# Reading a nanobody interface, one side chain at a time

Our target is a lipocalin-like domain-containing protein from Parabacteroides. The site we are looking at combines several loops with neighbouring strands, offering a binder hydrophobic side chains, exposed backbone and acidic groups.

Here is the target: MKTNMGKVFTTLLCMMMCLSLYAQGFTPDMVVGLWNFSAPNAPYGYQEGTCQIKKTGENLSAVFTISGTEMTVKEIKKESNTYKCNFYVDGTYVSLIFKQEDKKQLVGKANAEGMVIPITFTKIIKAVQAR

And here is our starting binder, a 122-residue nanobody: EVQLVESGGGLVQPGRSLTLSCAASGFTSNNYLMGWYRQAPGKQRELVAAIFKEQINYADSVKGRFTISRDNAKNSIYLQMNSLRPEDTALYYCALKIFDYSGPGHRATSYWGQGTQVTVSS

This is the structural model for those sequences.
């Protein structure tokens, strides 16, 4: 009856490997992509724009675009389910903390010189619907 | 031209209170942040309290003791400082940051007052 033991072992090994990858956080990083952001409590002119999050090796980085101006975030640190980064916006130091709410939404807050600014991100779906 | 005039500093004993005032003039934008910063000898300038629209924020070291307020009609902010401690001794600056988004790129310009000295000593 060794054939059944071989199939059971192979199945268990596959499950253990999947659990190991899952436990190490090798699931696809769903924060990567292009996002619209909304921050209605921010100063006028900073209340909306886009954020491109990308991963190079193990490094998460981003580029915010507000009215055609790009702000680069060289590093986003992941701590459990929370993402943290710091960057400058027009000479103002910003600390941003966010988490993924679901597949298409990130939620967080930015702290900028005493302003606490709620911010939401909505995933951009490739828009080839104008035709 | 933008002007910021601080007043209300002085020498007080620990546990006493002071009120700082800052009058701002020379601008018409409603897209701005105002606040109080302080710098003690040999230390870096730090945020004390700031106000933007309806949002007020405090440094942890002053929460519960200091209160910032604003009079929009006078373009003025105030800092009520209660239960003063020797570590509150510093030069206190009024700060204004105006956000301008009318041209290419964003521009935020910071303005600082000359400072008003607060000394807390027994």

Numbering runs sequentially along each chain, without an antibody scheme. The nanobody's CDR1 and CDR2 meet the target around Pro43 and Met115, while CDR3 reaches from Tyr44 and Tyr46 across to Ile66 and Glu113.

Every structure, and every rise, fall or tie in binding, is computed rather than measured. We compare each variant with the parent sequence, meaning the best design up to that point.

## 1. A108N

We begin in CDR3, where Ala108 just grazes the target's Asp90. Basically, A108N pushes predicted binding downward. The variant has no reliable modelled placement, so we can only suspect that a larger side chain fits poorly here.

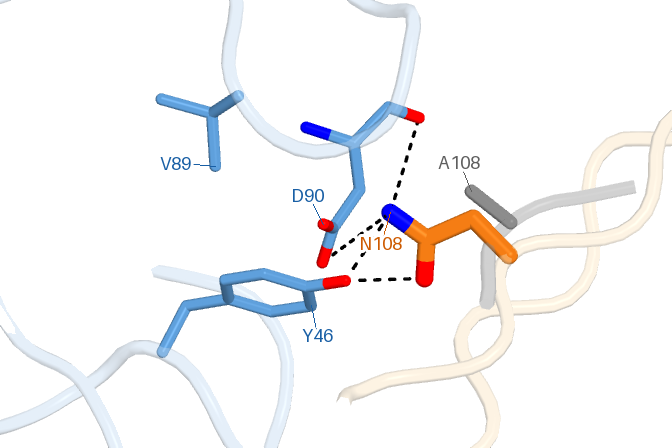
A108N is shown with the old side chain gray, the new one orange, and target residues Tyr46, Val89 and Asp90 blue. These views use one predicted model apiece and draw its polar contacts as dashes; the description keeps to bonds found in a majority of the models.

## 2. F99M

Phe99, also in CDR3, rests against the target's Pro43 and Tyr46. The modelling suggests that F99M, versus the parent sequence, greatly loosens binding. The new contacts are uncertain, but flexible methionine probably cannot replace a flat ring against proline and tyrosine.

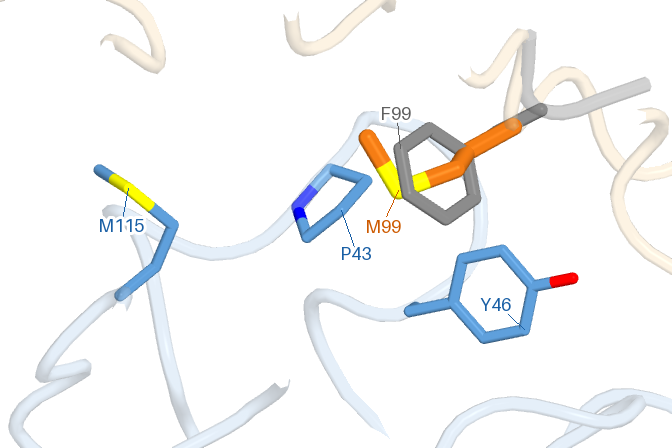
F99M appears with target residues Pro43, Tyr46 and Met115.

## 3. H106S

His106 in CDR3 lies against the target's Gly45, Tyr46 and Ile66, and hydrogen-bonds to the Ile66 backbone. Introducing H106S lowers the binder's predicted affinity. We have no dependable pose, though serine is plausibly too short to span those residues.

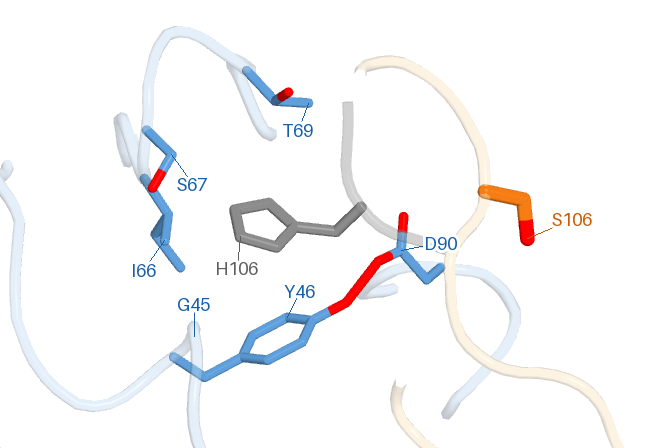
H106S is laid onto the earlier design's pose, near target residues Gly45, Tyr46 and Ile66.

## 4. F52D

Over in CDR2, Phe52 covers the target's Ala42, Pro43 and Met115. For F52D, the prediction is a severe impairment. Where the aspartate settles is unclear, but burying a charge against this nonpolar patch would likely be costly.

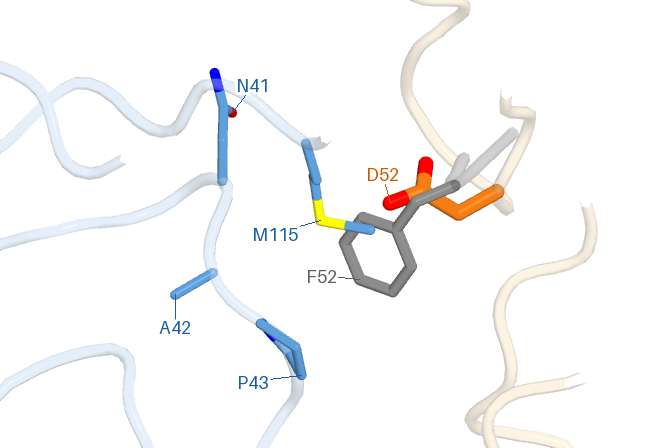
F52D is drawn beside target residues Ala42, Pro43 and Met115.

## 5. F99N

Back at the binder's Phe99, a polar amide replaces the ring that meets the target's Pro43 and Tyr46. The computed binding call for F99N is a large loss. The geometry is unresolved, but with methionine also falling short, aromatic shape seems to matter beyond hydrophobicity alone.

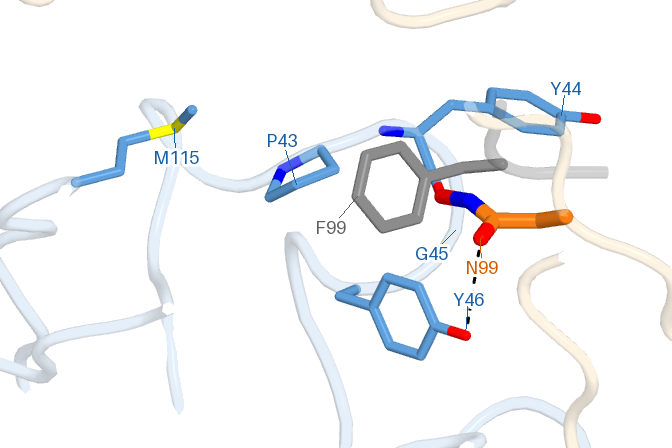
F99N appears with target residues Pro43, Tyr44, Tyr46 and Met115.

## 6. L33R

Leu33 in CDR1 leans on the target's Met115. Here is the call for L33R: predicted binding is sharply down. No trustworthy pose emerges. Although the target's acidic Glu113 is nearby, a long, charged arginine probably suits the methionine contact poorly.

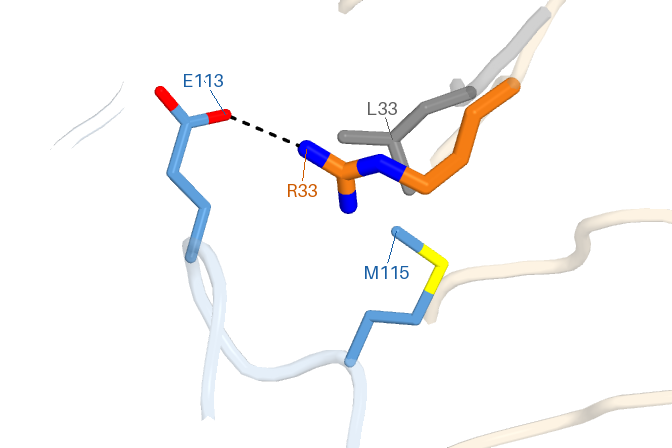
L33R is shown near target residues Glu113 and Met115.

## 7. Q55W

Gln55 in CDR2 touches the target's Met115 and Val116 and hydrogen-bonds to the Val116 backbone. Basically, Q55W pushes expected binding steeply downward. We cannot place the variant with confidence, but a bulky indole is unlikely to reproduce the amide's bond.

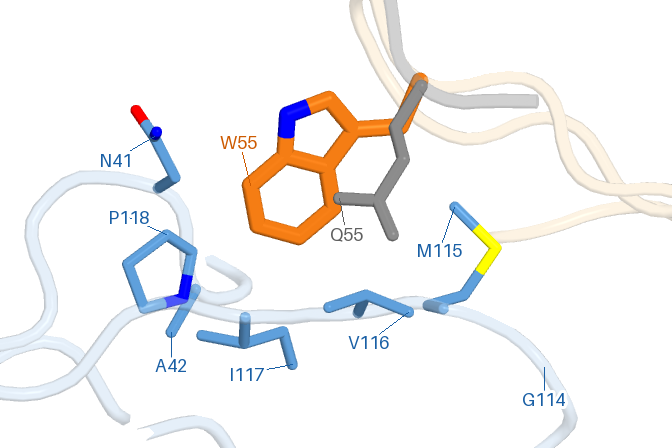
Q55W is drawn with target residues Asn41, Met115 and Val116.

## 8. H106F

Now phenylalanine replaces the binder's His106, which meets the target's Gly45 and Tyr46 and bonds to the Ile66 backbone. The modelling suggests that H106F loosens binding considerably. Its contacts are uncertain, yet keeping a ring seems insufficient without histidine's hydrogen-bonding nitrogens.

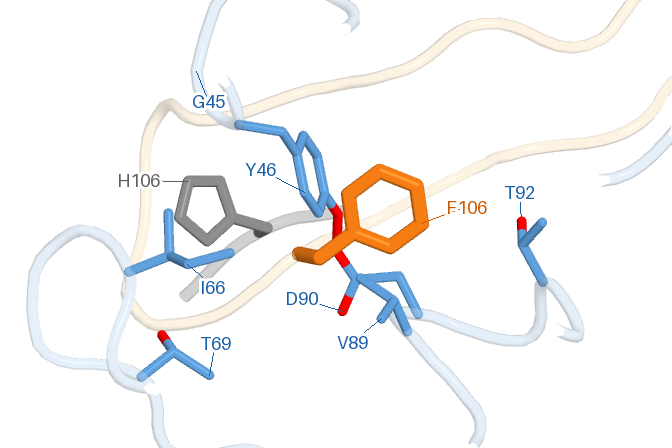
H106F is overlaid on the earlier design's pose, among target residues Tyr46, Ile66, Thr69 and Asp90.

## 9. L33I

At Leu33, CDR1's contact with the target's Met115, we next see leucine's isomer. Introducing L33I raises predicted affinity, and this variant becomes the parent sequence.

Ile33 still meets Met115, while the binder's His106 loses its packing and hydrogen bond with the target's Ile66. Branching closer to the backbone may give a better hydrophobic fit, but the contacts alone do not explain the gain.

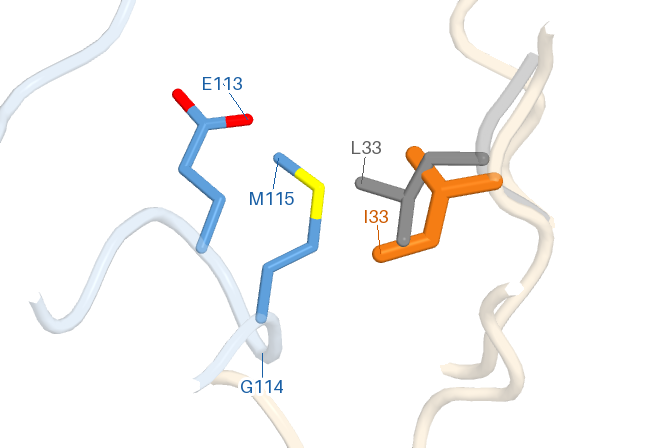
L33I appears beside target residues Glu113, Gly114 and Met115.

## 10. N57V

Asn57 in CDR2 sits against the target's Gly114 and hydrogen-bonds to its backbone. For N57V, the forecast is a major impairment. No clear pose is available, but valine's side chain cannot make that bond, which may account for the drop.

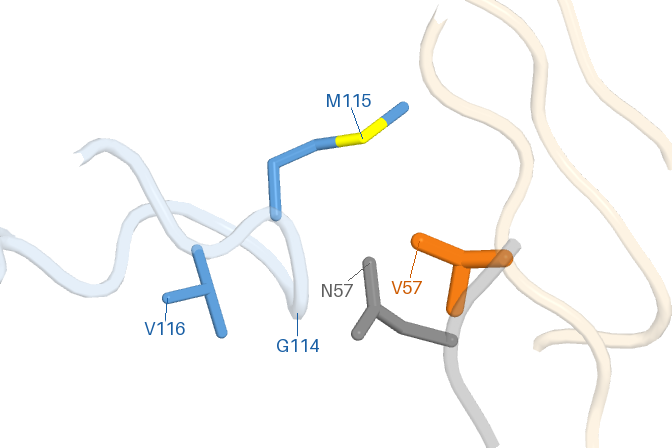
N57V is shown with target residues Gly114, Met115 and Val116.

## 11. Q55L

In the current parent sequence, Gln55 contacts the target's Val116 and bonds to its backbone. The predicted binding call for Q55L is a loss. Leucine instead reaches the target's Asn41, Met115 and Ile117, and this new packing apparently does not repay the missing hydrogen bond.

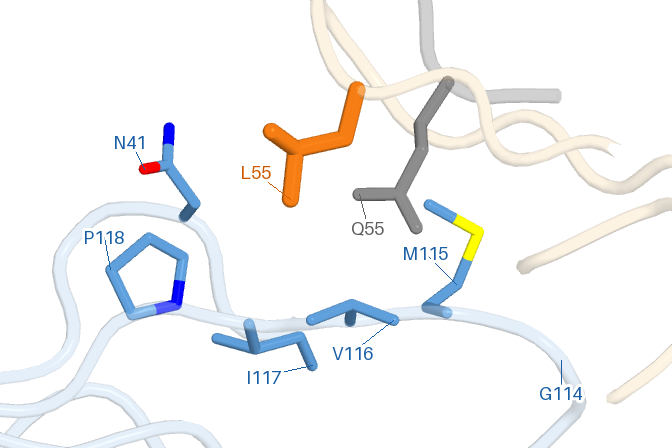
Q55L is drawn among target residues Asn41, Met115, Val116 and Ile117.

## 12. H106F

With L33I in place, the binder's His106 lies against the target's Gly45 and Tyr46 and bonds to the Gly45 backbone. Here is the call for H106F in this setting: computed binding is far down. The pose is again doubtful, but in both backgrounds phenylalanine removes a hydrogen-bonding group, a likely common cause.

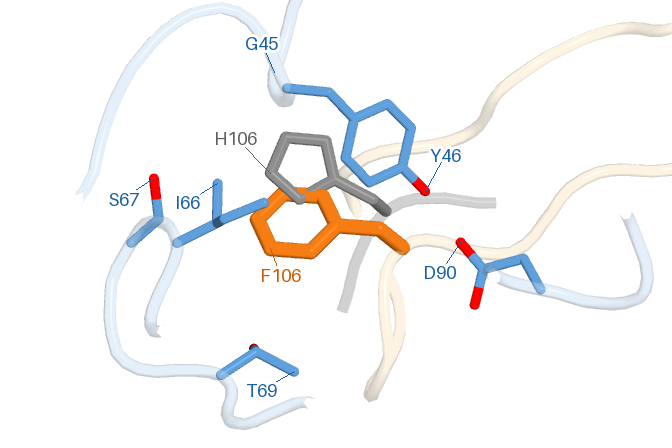
H106F appears with target residues Gly45, Tyr46 and Ile66.

## 13. G105Y

Next door in CDR3, Gly105 only brushes the target's Thr69. Basically, G105Y pushes predicted binding upward, and it joins L33I in the parent sequence.

The tyrosine itself makes no lasting target contact. Its neighbour His106, however, leaves the target's Gly45, regains its packing and backbone bond with Ile66, and reaches Thr69. Replacing a flexible glycine may favor a loop shape that positions the histidine better.

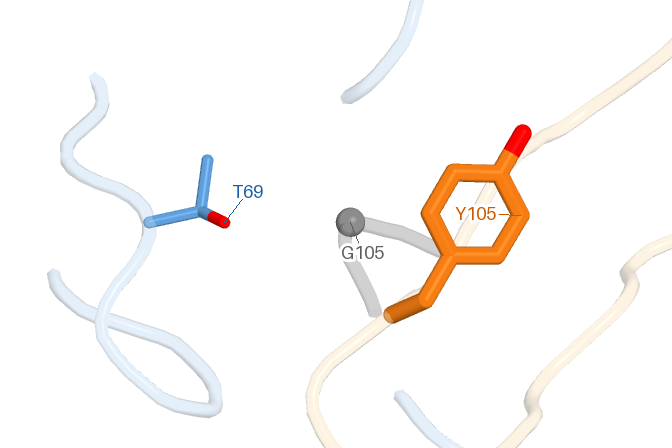
G105Y is shown with target residue Thr69.

## 14. R107K

Arg107 in CDR3 uses its own backbone to hydrogen-bond with the target's Tyr46. R107K is predicted to be a wash, so the parent sequence keeps arginine. Lysine preserves both the backbone bond and the positive charge, which probably explains the tie.

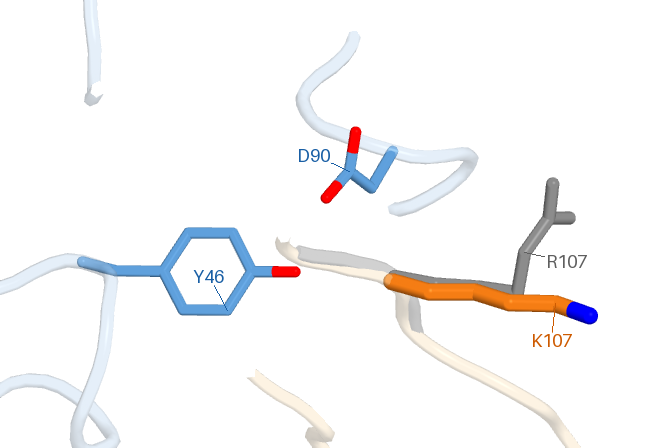
R107K is drawn beside target residues Tyr46 and Asp90.

## 15. H106L

The binder's His106 now touches the target's Tyr46, Ile66 and Thr69, with hydrogen bonds to Asp90 and the Ile66 backbone. The modelled binding call for H106L is a loss.

Leucine fits against the target's Gly45, Tyr46 and Ile66 but makes neither bond. The binder's backbone also gains a bond from Ala108 to Asp90 and loses the one from Arg107 to Tyr46. Packing alone seems an incomplete substitute for histidine.

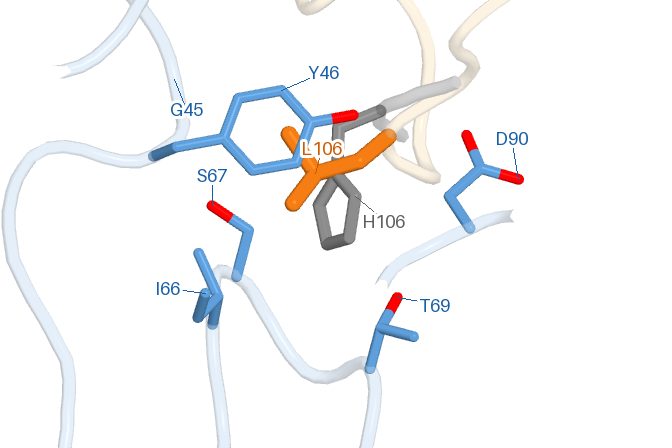
H106L appears among target residues Gly45, Tyr46, Ile66 and Asp90.

## 16. P104Y

Pro104 in CDR3 makes only glancing contact with the target's Ser67. The modelled complex suggests that P104Y tightens binding, so this change is carried forward with L33I/G105Y.

Tyrosine likewise just skims Ser67, but the binder's Arg107 gains a backbone hydrogen bond to the target's Asp90. Perhaps removing proline's constraint lets the loop settle differently.

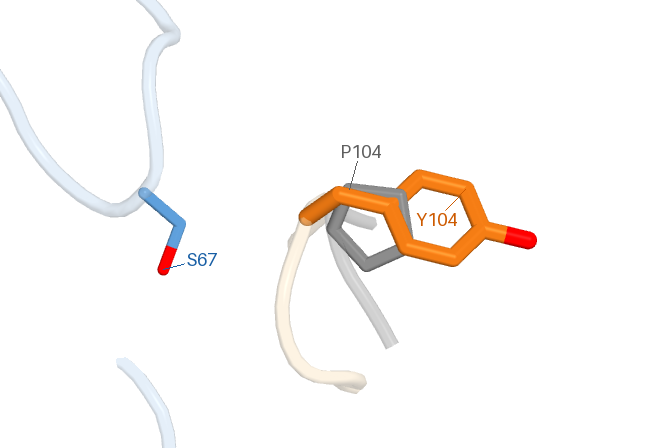
P104Y is shown near target residue Ser67.

## 17. Q55F

We return to CDR2, where Gln55 still rests on the target's Val116 and bonds to its backbone. Introducing Q55F greatly lowers predicted affinity. The ring contacts the target's Asn41 instead. Tryptophan, leucine and phenylalanine all fare worse here, pointing to the value of glutamine's amide.

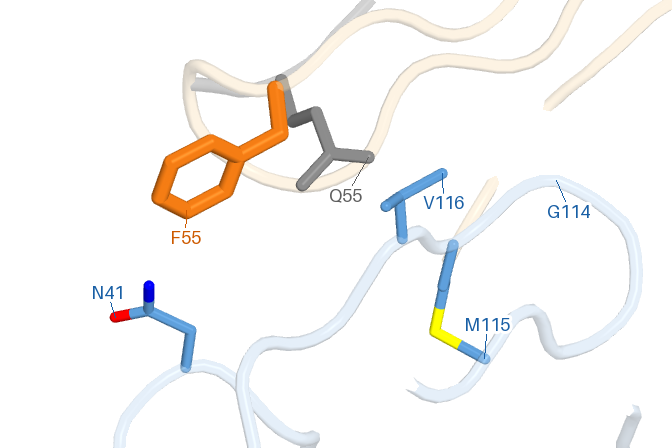
Q55F is drawn with target residues Asn41, Met115 and Val116.

## 18. A108V

Ala108 in CDR3 now lightly touches the target's Tyr46, Asp90 and Thr92. For A108V, the prediction is an impairment.

Valine presses against Asp90, and the binder's framework Leu47 meets the target's Glu113. But the binder's Asn31 loses contact with the target's Pro43, and its Lys97 no longer bonds to Thr92. Extra bulk may nudge the whole nanobody, which would also fit the asparagine result.

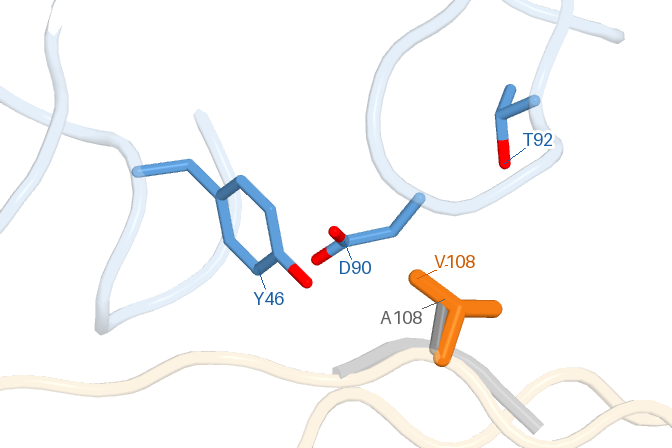
A108V appears beside target residues Tyr46, Asp90 and Thr92.

## What this target wants from a binder

The best design overall carries L33I/P104Y/G105Y. It is predicted to bind far better than the start, and its interface is modelled with confidence.

Here is its sequence: EVQLVESGGGLVQPGRSLTLSCAASGFTSNNYIMGWYRQAPGKQRELVAAIFKEQINYADSVKGRFTISRDNAKNSIYLQMNSLRPEDTALYYCALKIFDYSGYYHRATSYWGQGTQVTVSS

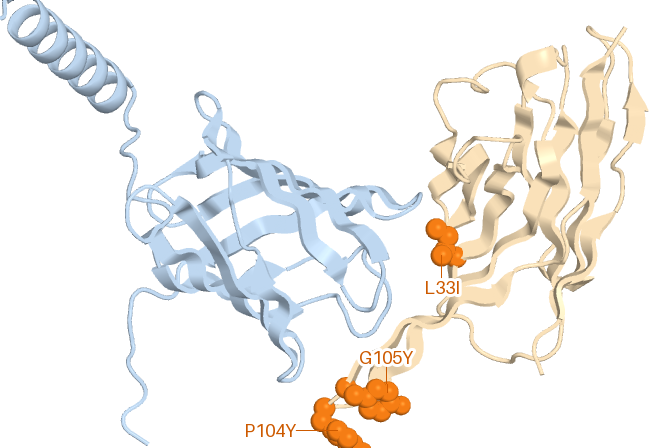
The whole final complex shows the target in pale blue and the binder in pale orange, with the L33I/P104Y/G105Y side chains as orange spheres.

So what do the predictions favor? First, a hydrophobic centre: the binder's aromatic Phe52 and Phe99 around the target's Pro43, and its branched Ile33 against the target's Met115.

Second, they favor polar side chains that reach exposed target backbone. The binder's Gln55 bonds to Val116, its Asn57 to Gly114, and its His106 to Ile66, with a further bond to Asp90. The binder's Asn31, Lys53 and Tyr101 also engage the target loop around Pro43, and its Lys97 forms a salt bridge with the target's Glu113, though no variant tests those positions.

Third, they favor tyrosines at binder positions 104 and 105, apparently through CDR3's shape, since neither makes much target contact. Position 107 bonds through its backbone and accepts arginine or lysine.

On the binder, the predictions argue against charge at 33 or 52, losing the ring at 99, hydrophobic replacements at 55, 57 or 106, a short side chain at 106, and added bulk at 108.